User: The target is a VapC9 PIN-like domain-containing protein from a Thermoproteota archaeon.

Target sequence: MDELEMSRLLVLDSSVLFAIFEKDVPIDLSSIIDLVHPKRLVILSPCVEEIEGKMESGSLRERSIARSIIATIRKLGIDEEECELEVCDEAIISYCRGKRNVVVATLDNELKNRLLKEGIAVIYLRASKKPVLEEPQV

Starting nanobody, numbered sequentially: EVQLVESGGGLVQAGGSLRLSCAASGSNISLHRMRWYRQAPGKQRELVASISLSGLTYYVDSVKGRFTISRDNAENTLYLQMNSLKPEDTAVYYCWDRRVSGGSPDYWGQGTQVTVSS

Folding the sequences together gives this model.
């Protein structure tokens, strides 16, 4: 029953970043990182574009939050991966398909369910506001 | 009408450098992501580098550390600085622009030939 720990990529959905920086949840990014101990943090280009869209057209608060997220991406060296798909959720599924070493952090229940069906591990928040890592069944 | 004009290509020996330019008109390059692609004879177009609205950059692994994407918003011009060129970098290089506000077509430049001799 020995399992080797896999070095994992943590793929960040924009929804979880907005929730953390808006203070809608009582967690920070380090809580998510500590569940996985990933070798790299990754954000996909369409998800960056969602954040940048809020910098252009959001309320003053939303613009400030989006700016803080972008600054954190730079500061932590979160790797941007290019995807030609234009929708963040579709890009995440496409990027992760067929990879065994990825975990996606998201608050979007529909994306979570699609990822689990594709055999991809997910971090999400339970009702208790605690981050949970869910491995796909089987 | 959006127009993209690539320049700066040419013949260079391996290990050399080139700086590609993409002058844009009819589109403000500061408002959306810009990309460089390349296409070698008989191969599919491949992404080389991109720069986001906020200046986040991406590079394909084969060019990391050798190529630098940048832009000058005042001149509405995208650049690709290519150092330590290899024969494998031989291709036609294209810049890519997508108009802001959905429903607009993607735009390609005419391309500029880069040939790296050994």
């Amino acid at each position: 029953m020995d399992e080797l720990e896999m070095s994992r990529l943590l793929v960040l959905d924009s929804s979880v970043l907005f929730a953390i920086f808006e203070k809608d949840v009582p967690i920070d990014l380090s809580s998510i990182i500590d569940l996985v101990h990933p070798k790299r943090l990754v954000i996909l280009s369409p998800c960056v574009e969602e954040i940048e869209g809020k910098m252009e057209s959001g309320s003053l608060r939303e613009r400030s939050i989006a700016r803080s997220i972008i600054a954190t991406i730079r500061k932590l060296g979160i790797d941007e991966e290019e995807c030609e798909l234009e929708v963040c959720d579709e890009a995440i599924i496409s990027y992760c398909r067929g990879k065994r070493n990825v975990v996606v952090a998201t608050l979007d229940n529909e994306l979570k369910n699609r990822l689990l069906k594709e055999g991809i591990a997910v971090i999400y928040l339970r009702a208790s506001k605690k981050p949970v890592l869910e491995e796909p069944q089987v | 009408e959006v127009q993209l004009v690539e320049s700066g290509g040419g013949l260079v020996q391996a290990g050399g450098s080139l700086r590609l330019s993409c002058a844009a008109s009819g589109s403000n390059i500061s408002l959306h992501r810009m990309r460089w692609y390349r296409q070698a004879p008989g191969k599919q177009r491949e992404l080389v580098a991109s720069i986001s609205l906020s200046g986040l950059t991406y590079y394909v692994d084969s060019v990391k550390g050798r190529f630098t994407i940048s832009r000058d918003n005042a001149e509405n011009t995208l650049y690709l600085q290519m150092n330590s060129l290899k024969p494998e970098d031989t291709a036609v290089y294209y810049c890519w622009d997508r108009r802001v506000s959905g429903g607009s077509p993607d735009y390609w430049g005419q391309g500029t030939q880069v040939t790296v001799s050994s």

All structures and binding outcomes here are computed predictions, not laboratory measurements.

The first round is R33N in CDR1. The binder's R33 forms salt bridges with target E49, E80 and E82 and rests against S45 and E82. True or false: the variant binds less tightly than the starting template.

Model: True, predicted binding is far weaker. No reliable pose emerges, probably because short, neutral asparagine cannot pair with that glutamate cluster. R33 stays.

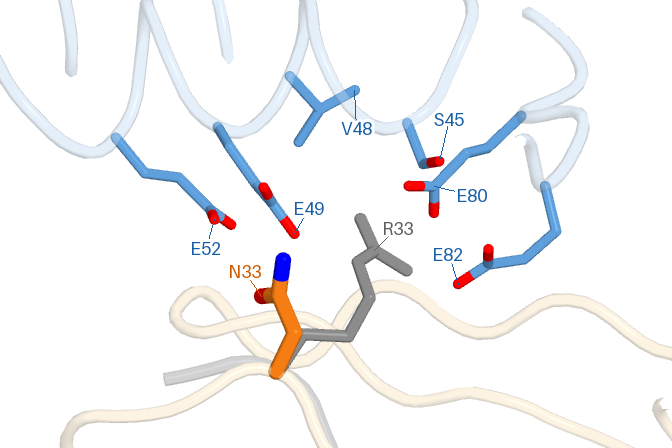
R33N overlaid on the earlier pose near target E49, E80 and E82, with the old side chain gray, the new one orange and target residues blue. Only one of the repeated predictions is pictured each time, with dashes for its possible hydrogen bonds; some don't hold up in repeat predictions, and the text doesn't count them.

User: In CDR2, G55 only grazes target R74. Would G55A be a step backward?

Model: No, a predicted step forward, and it joins the template. A55 also just grazes R74, so contacts do not explain the gain. Alanine may make the loop less flexible.

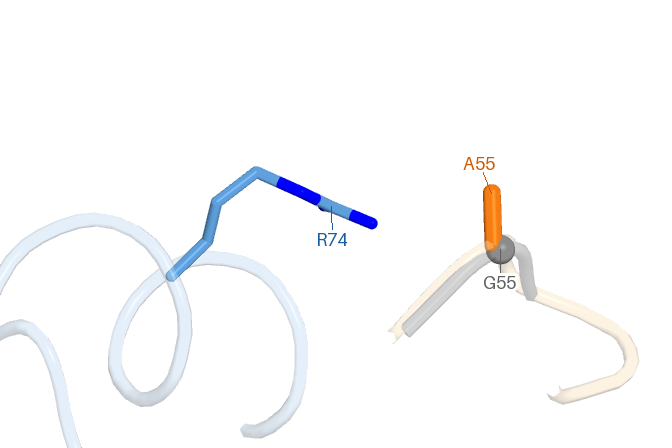
G55A beside target R74.

User: The binder's S54 hydrogen-bonds to target E52 through its side chain, and to E52 and R74 through backbone contacts. Claim: S54A and the template bind about equally. True or false?

Model: False; the variant is predicted to bind worse. Alanine keeps the backbone bonds and meets target I70, but loses the hydroxyl bond to E52, the likely cost. Binder Y37 also loses its bond to target E84.

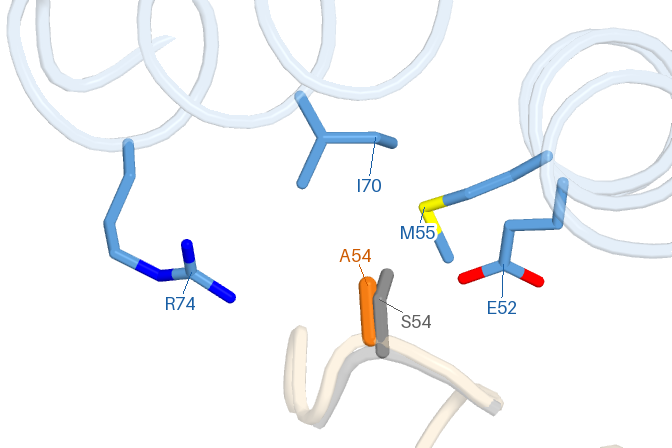
S54A among target E52, M55, I70 and R74.

User: Rate S54R, which replaces the same partner of target E52.

Model: Very harmful, most likely. The prediction finds no dependable pose. Arginine could complement glutamate, but it is probably too bulky where serine bonds at close range.

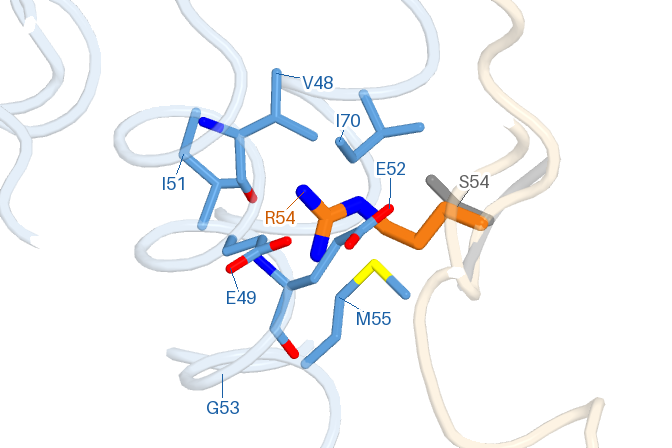
S54R overlaid on the earlier pose near target V48, E49, E52 and I70.

User: M34 in CDR1 has no lasting target contact. True or false: M34L binds less tightly than the template.

Model: False; it is predicted to bind more tightly and is carried forward. L34 makes no lasting contact either, but packing shifts. Binder L31, R33 and R98 settle against target E56, E49 and E86 respectively, while R33 eases off target E82 and binder L53 off target E56. Leucine may act indirectly by repositioning the loops.

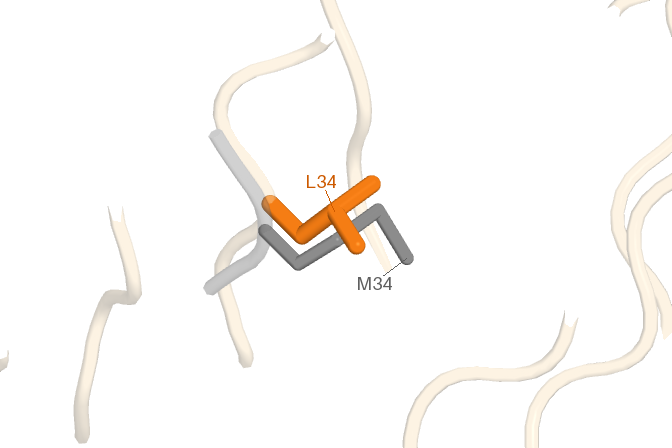
M34L, with no target residue near enough to draw.

User: The binder's L56 nestles against target V48 and I73. Would L56Y be a step backward?

Model: Yes, modelled binding worsens sharply, with no trustworthy pose. This hydrophobic patch may not accommodate a large ring with a polar tip.

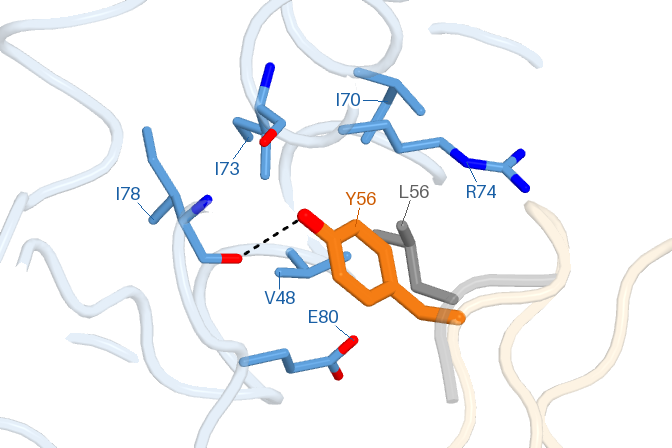
L56Y near target V48, I70, I73 and R74.

User: R99 in CDR3 forms a salt bridge with target E56. Claim: R99M and the template bind about equally. True or false?

Model: False; predicted binding is worse. M99 holds no steady contact, and binder L31 also leaves target E56. Binder R33 and L53 regain some contacts, apparently too little to offset the lost charge pair.

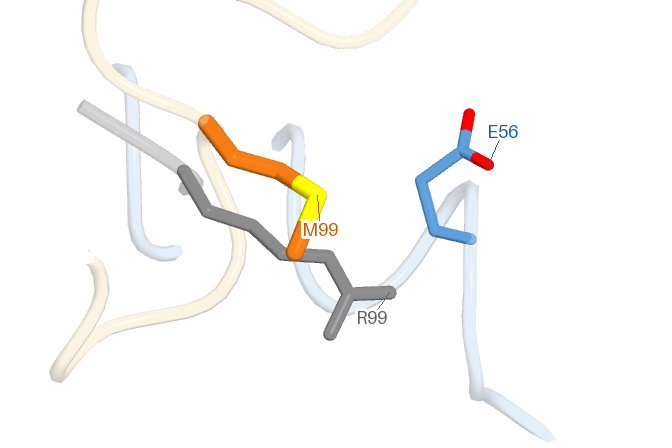
R99M beside target E56.

User: Next in that loop, V100 lies against target E49. Rate V100I.

Model: Beneficial, according to the prediction, so it enters the template. I100 keeps target E49 and also reaches E52. Its extra carbon probably covers more of the nonpolar stems of these helix glutamates.

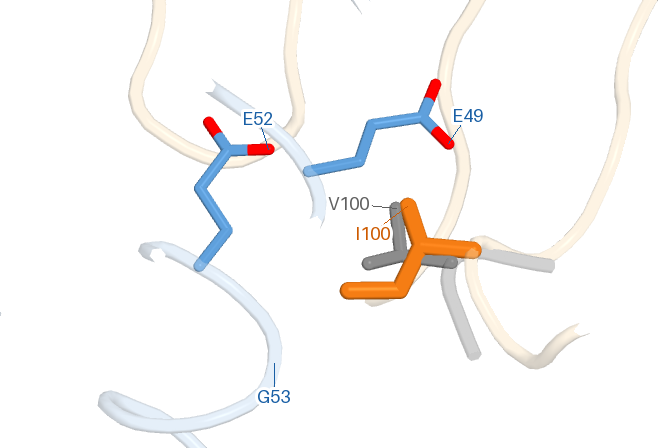
V100I with target E49, E52 and G53.

User: S104 in CDR3 makes no consistent target contact. True or false: S104A binds less tightly than the template.

Model: False; computed binding is roughly equal. Alanine merely brushes target E86, suggesting that neither side chain contributes much. The template keeps S104.

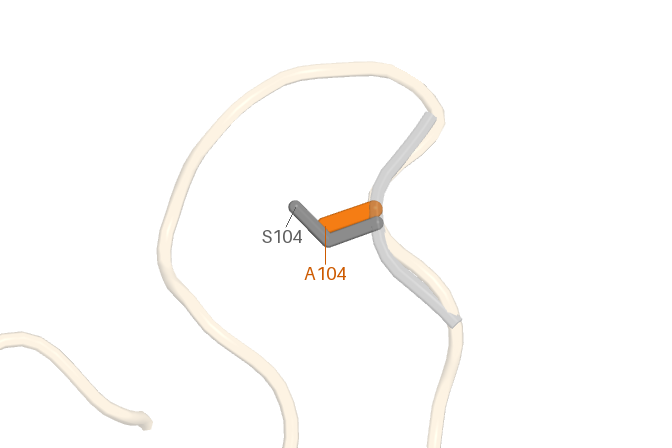
S104A, with no target residue within drawing range.

User: L53 in CDR2 leans on target E52 and E56. Would L53V be a step backward?

Model: No, the prediction is more like standing still, and L53 remains. Valine loses target E56 but gains a backbone hydrogen bond to E52, while binder S54 meets target I70. These changes may cancel out.

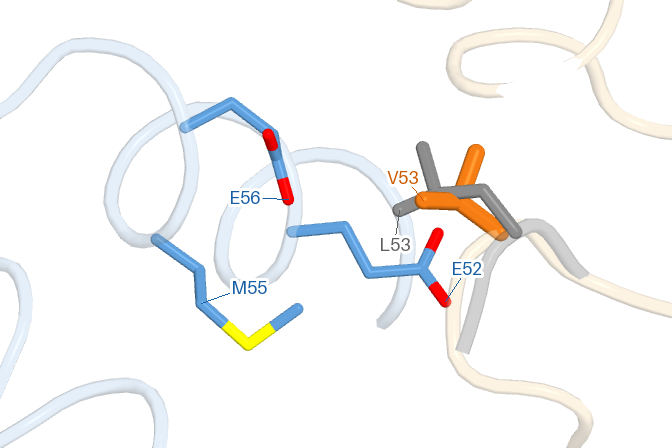
L53V near target E52, M55 and E56.

User: G102 in CDR3 has no stable target partner. Claim: G102P and the template bind about equally. True or false?

Model: True, about equally in the prediction, so G102 stays. Proline skims target E86. Binder L53 gains a backbone bond to target E52 while binder Y37 loses its bond to E84, perhaps an even trade.

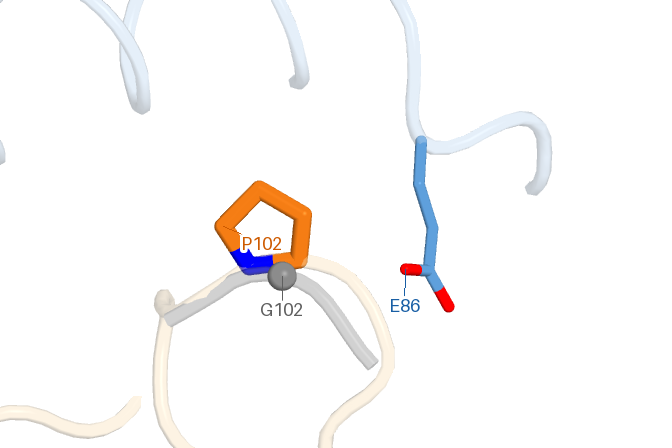
G102P beside target E86.

User: Rate L56R, another substitution for the leucine touching target V48 and I73.

Model: Strongly harmful, most likely, and no convincing pose is predicted. Although the site is acidic overall, this patch is nonpolar, and burying a charge there is probably costly.

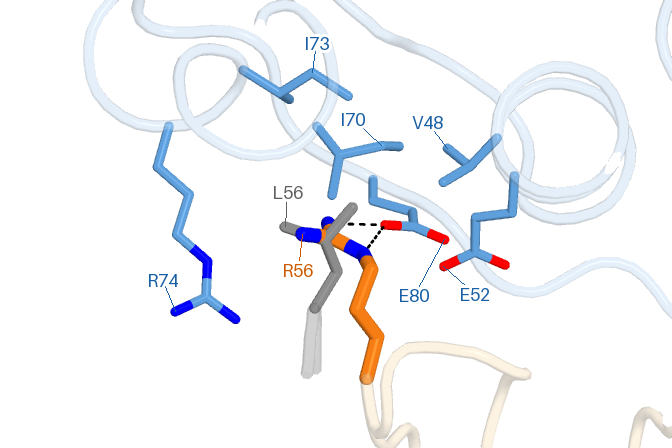
L56R among target V48, E52, I73, R74 and E80.

User: The binder's A55 lightly touches target R74. True or false: A55T binds less tightly than the template.

Model: False; expected binding is roughly equal, and A55 is retained. Threonine adds a hydrogen bond to target R74, but that may only replace bonds both groups otherwise make with water.

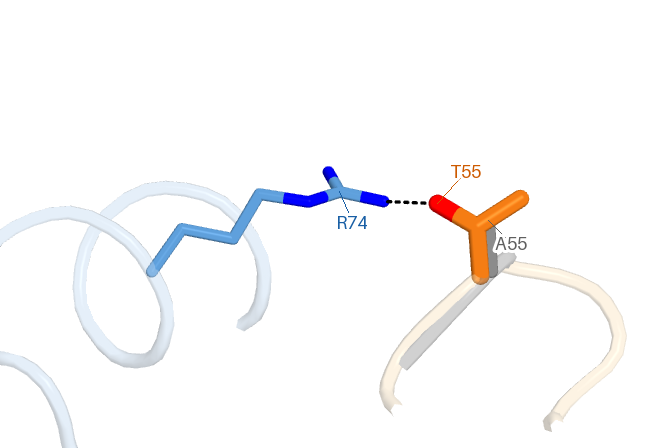
A55T next to target R74.

User: The binder's I100 covers target E49 and E52. Would I100G be a step backward?

Model: Yes, predicted binding worsens greatly. Glycine loses both contacts, and packing of binder L31 and R33 against target E56 and E49 goes too, though binder L53 gains a backbone bond. Together with V100I, this suggests that nonpolar bulk here supports the interface.

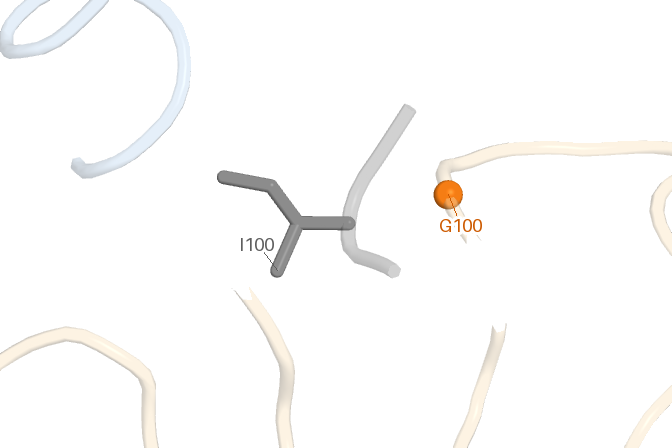
I100G with the old binder overlaid on the new pose and no target residue close enough to draw.

User: R35 in CDR1 makes a salt bridge with target E82. Claim: R35V and the template bind about equally. True or false?

Model: False; the variant is predicted to bind far worse and has no well-defined pose. Valine lacks both charge and reach, so the bridge looks like an important anchor.

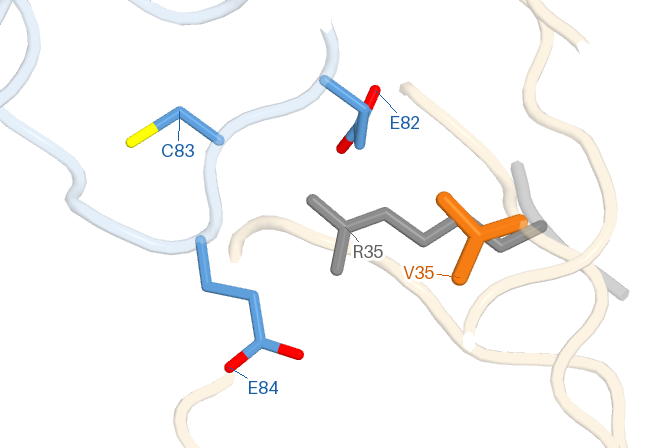
R35V near target E82, C83 and E84.

User: The binder's S52 hydrogen-bonds to target E52. Rate S52T.

Model: Very harmful, by the prediction. T52 keeps the bond and presses against E52, but binder S54 loses its packing there, and binder L56 shifts from target V48 to I70. The added methyl may crowd a closely fitted loop.

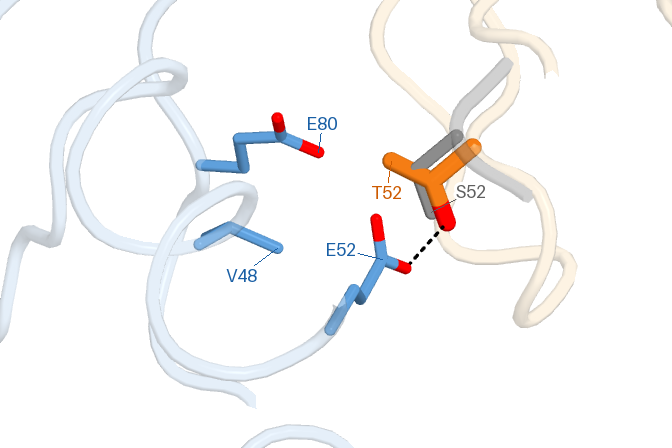
S52T with target V48, E52 and E80.

User: This round is L56M, at the binder leucine that sits against target V48 and I73. True or false: the variant binds less tightly than the template.

Model: True, it is predicted to bind less tightly, so L56 stays. Methionine keeps target V48 and I73 and extends to E80, while binder Y37 loses its bond to target E84. It fares better than tyrosine or arginine, suggesting that this patch tolerates a flexible nonpolar chain but prefers leucine's compact, branched shape.

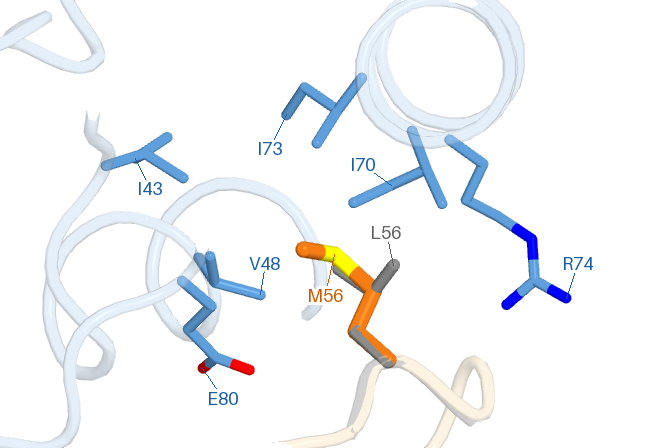
L56M among target V48, I70, I73 and E80.

User: Back to binder L53, resting on target E52 and E56. Would L53K be a step backward?

Model: Yes, modelled binding is much weaker, and the template keeps L53. Lysine holds both contacts and adds a salt bridge to E56, yet binder L31 loses target E56 and binder I100 loses target E49 and E52. The new charge pair seems to cost more in neighbouring packing than it returns.

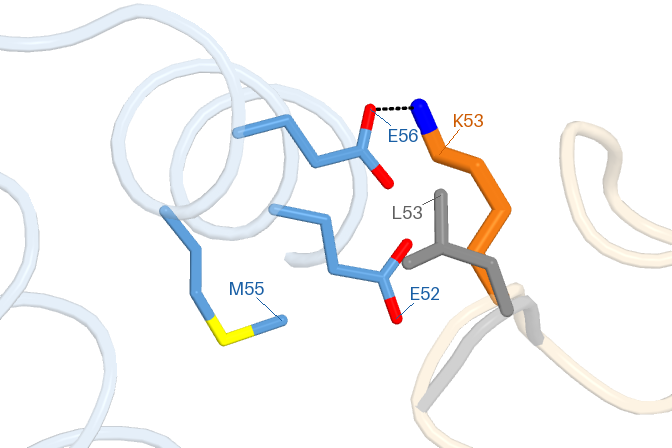
L53K near target E52, M55 and E56.

User: Which design is best overall?

Model: The template carrying G55A, M34L and V100I. It is predicted to bind far better than the starting nanobody, with moderate confidence in the modelled interface.

Final sequence: EVQLVESGGGLVQAGGSLRLSCAASGSNISLHRLRWYRQAPGKQRELVASISLSALTYYVDSVKGRFTISRDNAENTLYLQMNSLKPEDTAVYYCWDRRISGGSPDYWGQGTQVTVSS

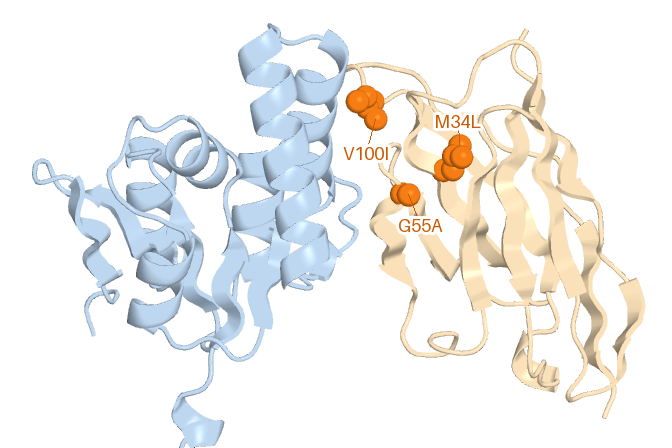
The whole final complex, with the target pale blue, the binder pale orange and the side chains from M34L, G55A and V100I as orange spheres.

User: What does this target want from a binder?

Model: The site is rich in glutamate, and the predictions favor arginines placed to meet it. Binder R33 bridges to target E49, E80 and E82, and binder R35 to target E82. The short, neutral replacement tried at each is very costly. Binder R99 is also preferred to methionine, although its bridge to target E56 is not among the final contacts. Binder R98 pairs with target E49 and E86, and binder Y37, L47, S50 and Y58 line target E81, E82 and E84, but those binder positions are untested.

In CDR2, the predictions favor a close fit. Small serines at binder positions 52 and 54 offer hydroxyls to target E52, and leucine at binder position 56 suits the hydrophobic patch of target V48 and I73. Nonpolar side chains also do well against the helix glutamates, with leucine or valine at binder position 53 and isoleucine at 100 in CDR3. Binder L34 and A55 help with little or no direct contact, perhaps by shaping the loops, while the substitutions tried at 102 and 104 make little difference.

The predictions argue against removing the anchoring arginines, enlarging either of those serines, putting a ring or a charge at binder position 56, or stripping the side chain from position 100. They also caution against adding positive charge merely because the target is acidic: S54R, L56R and L53K are all predicted to bind far worse.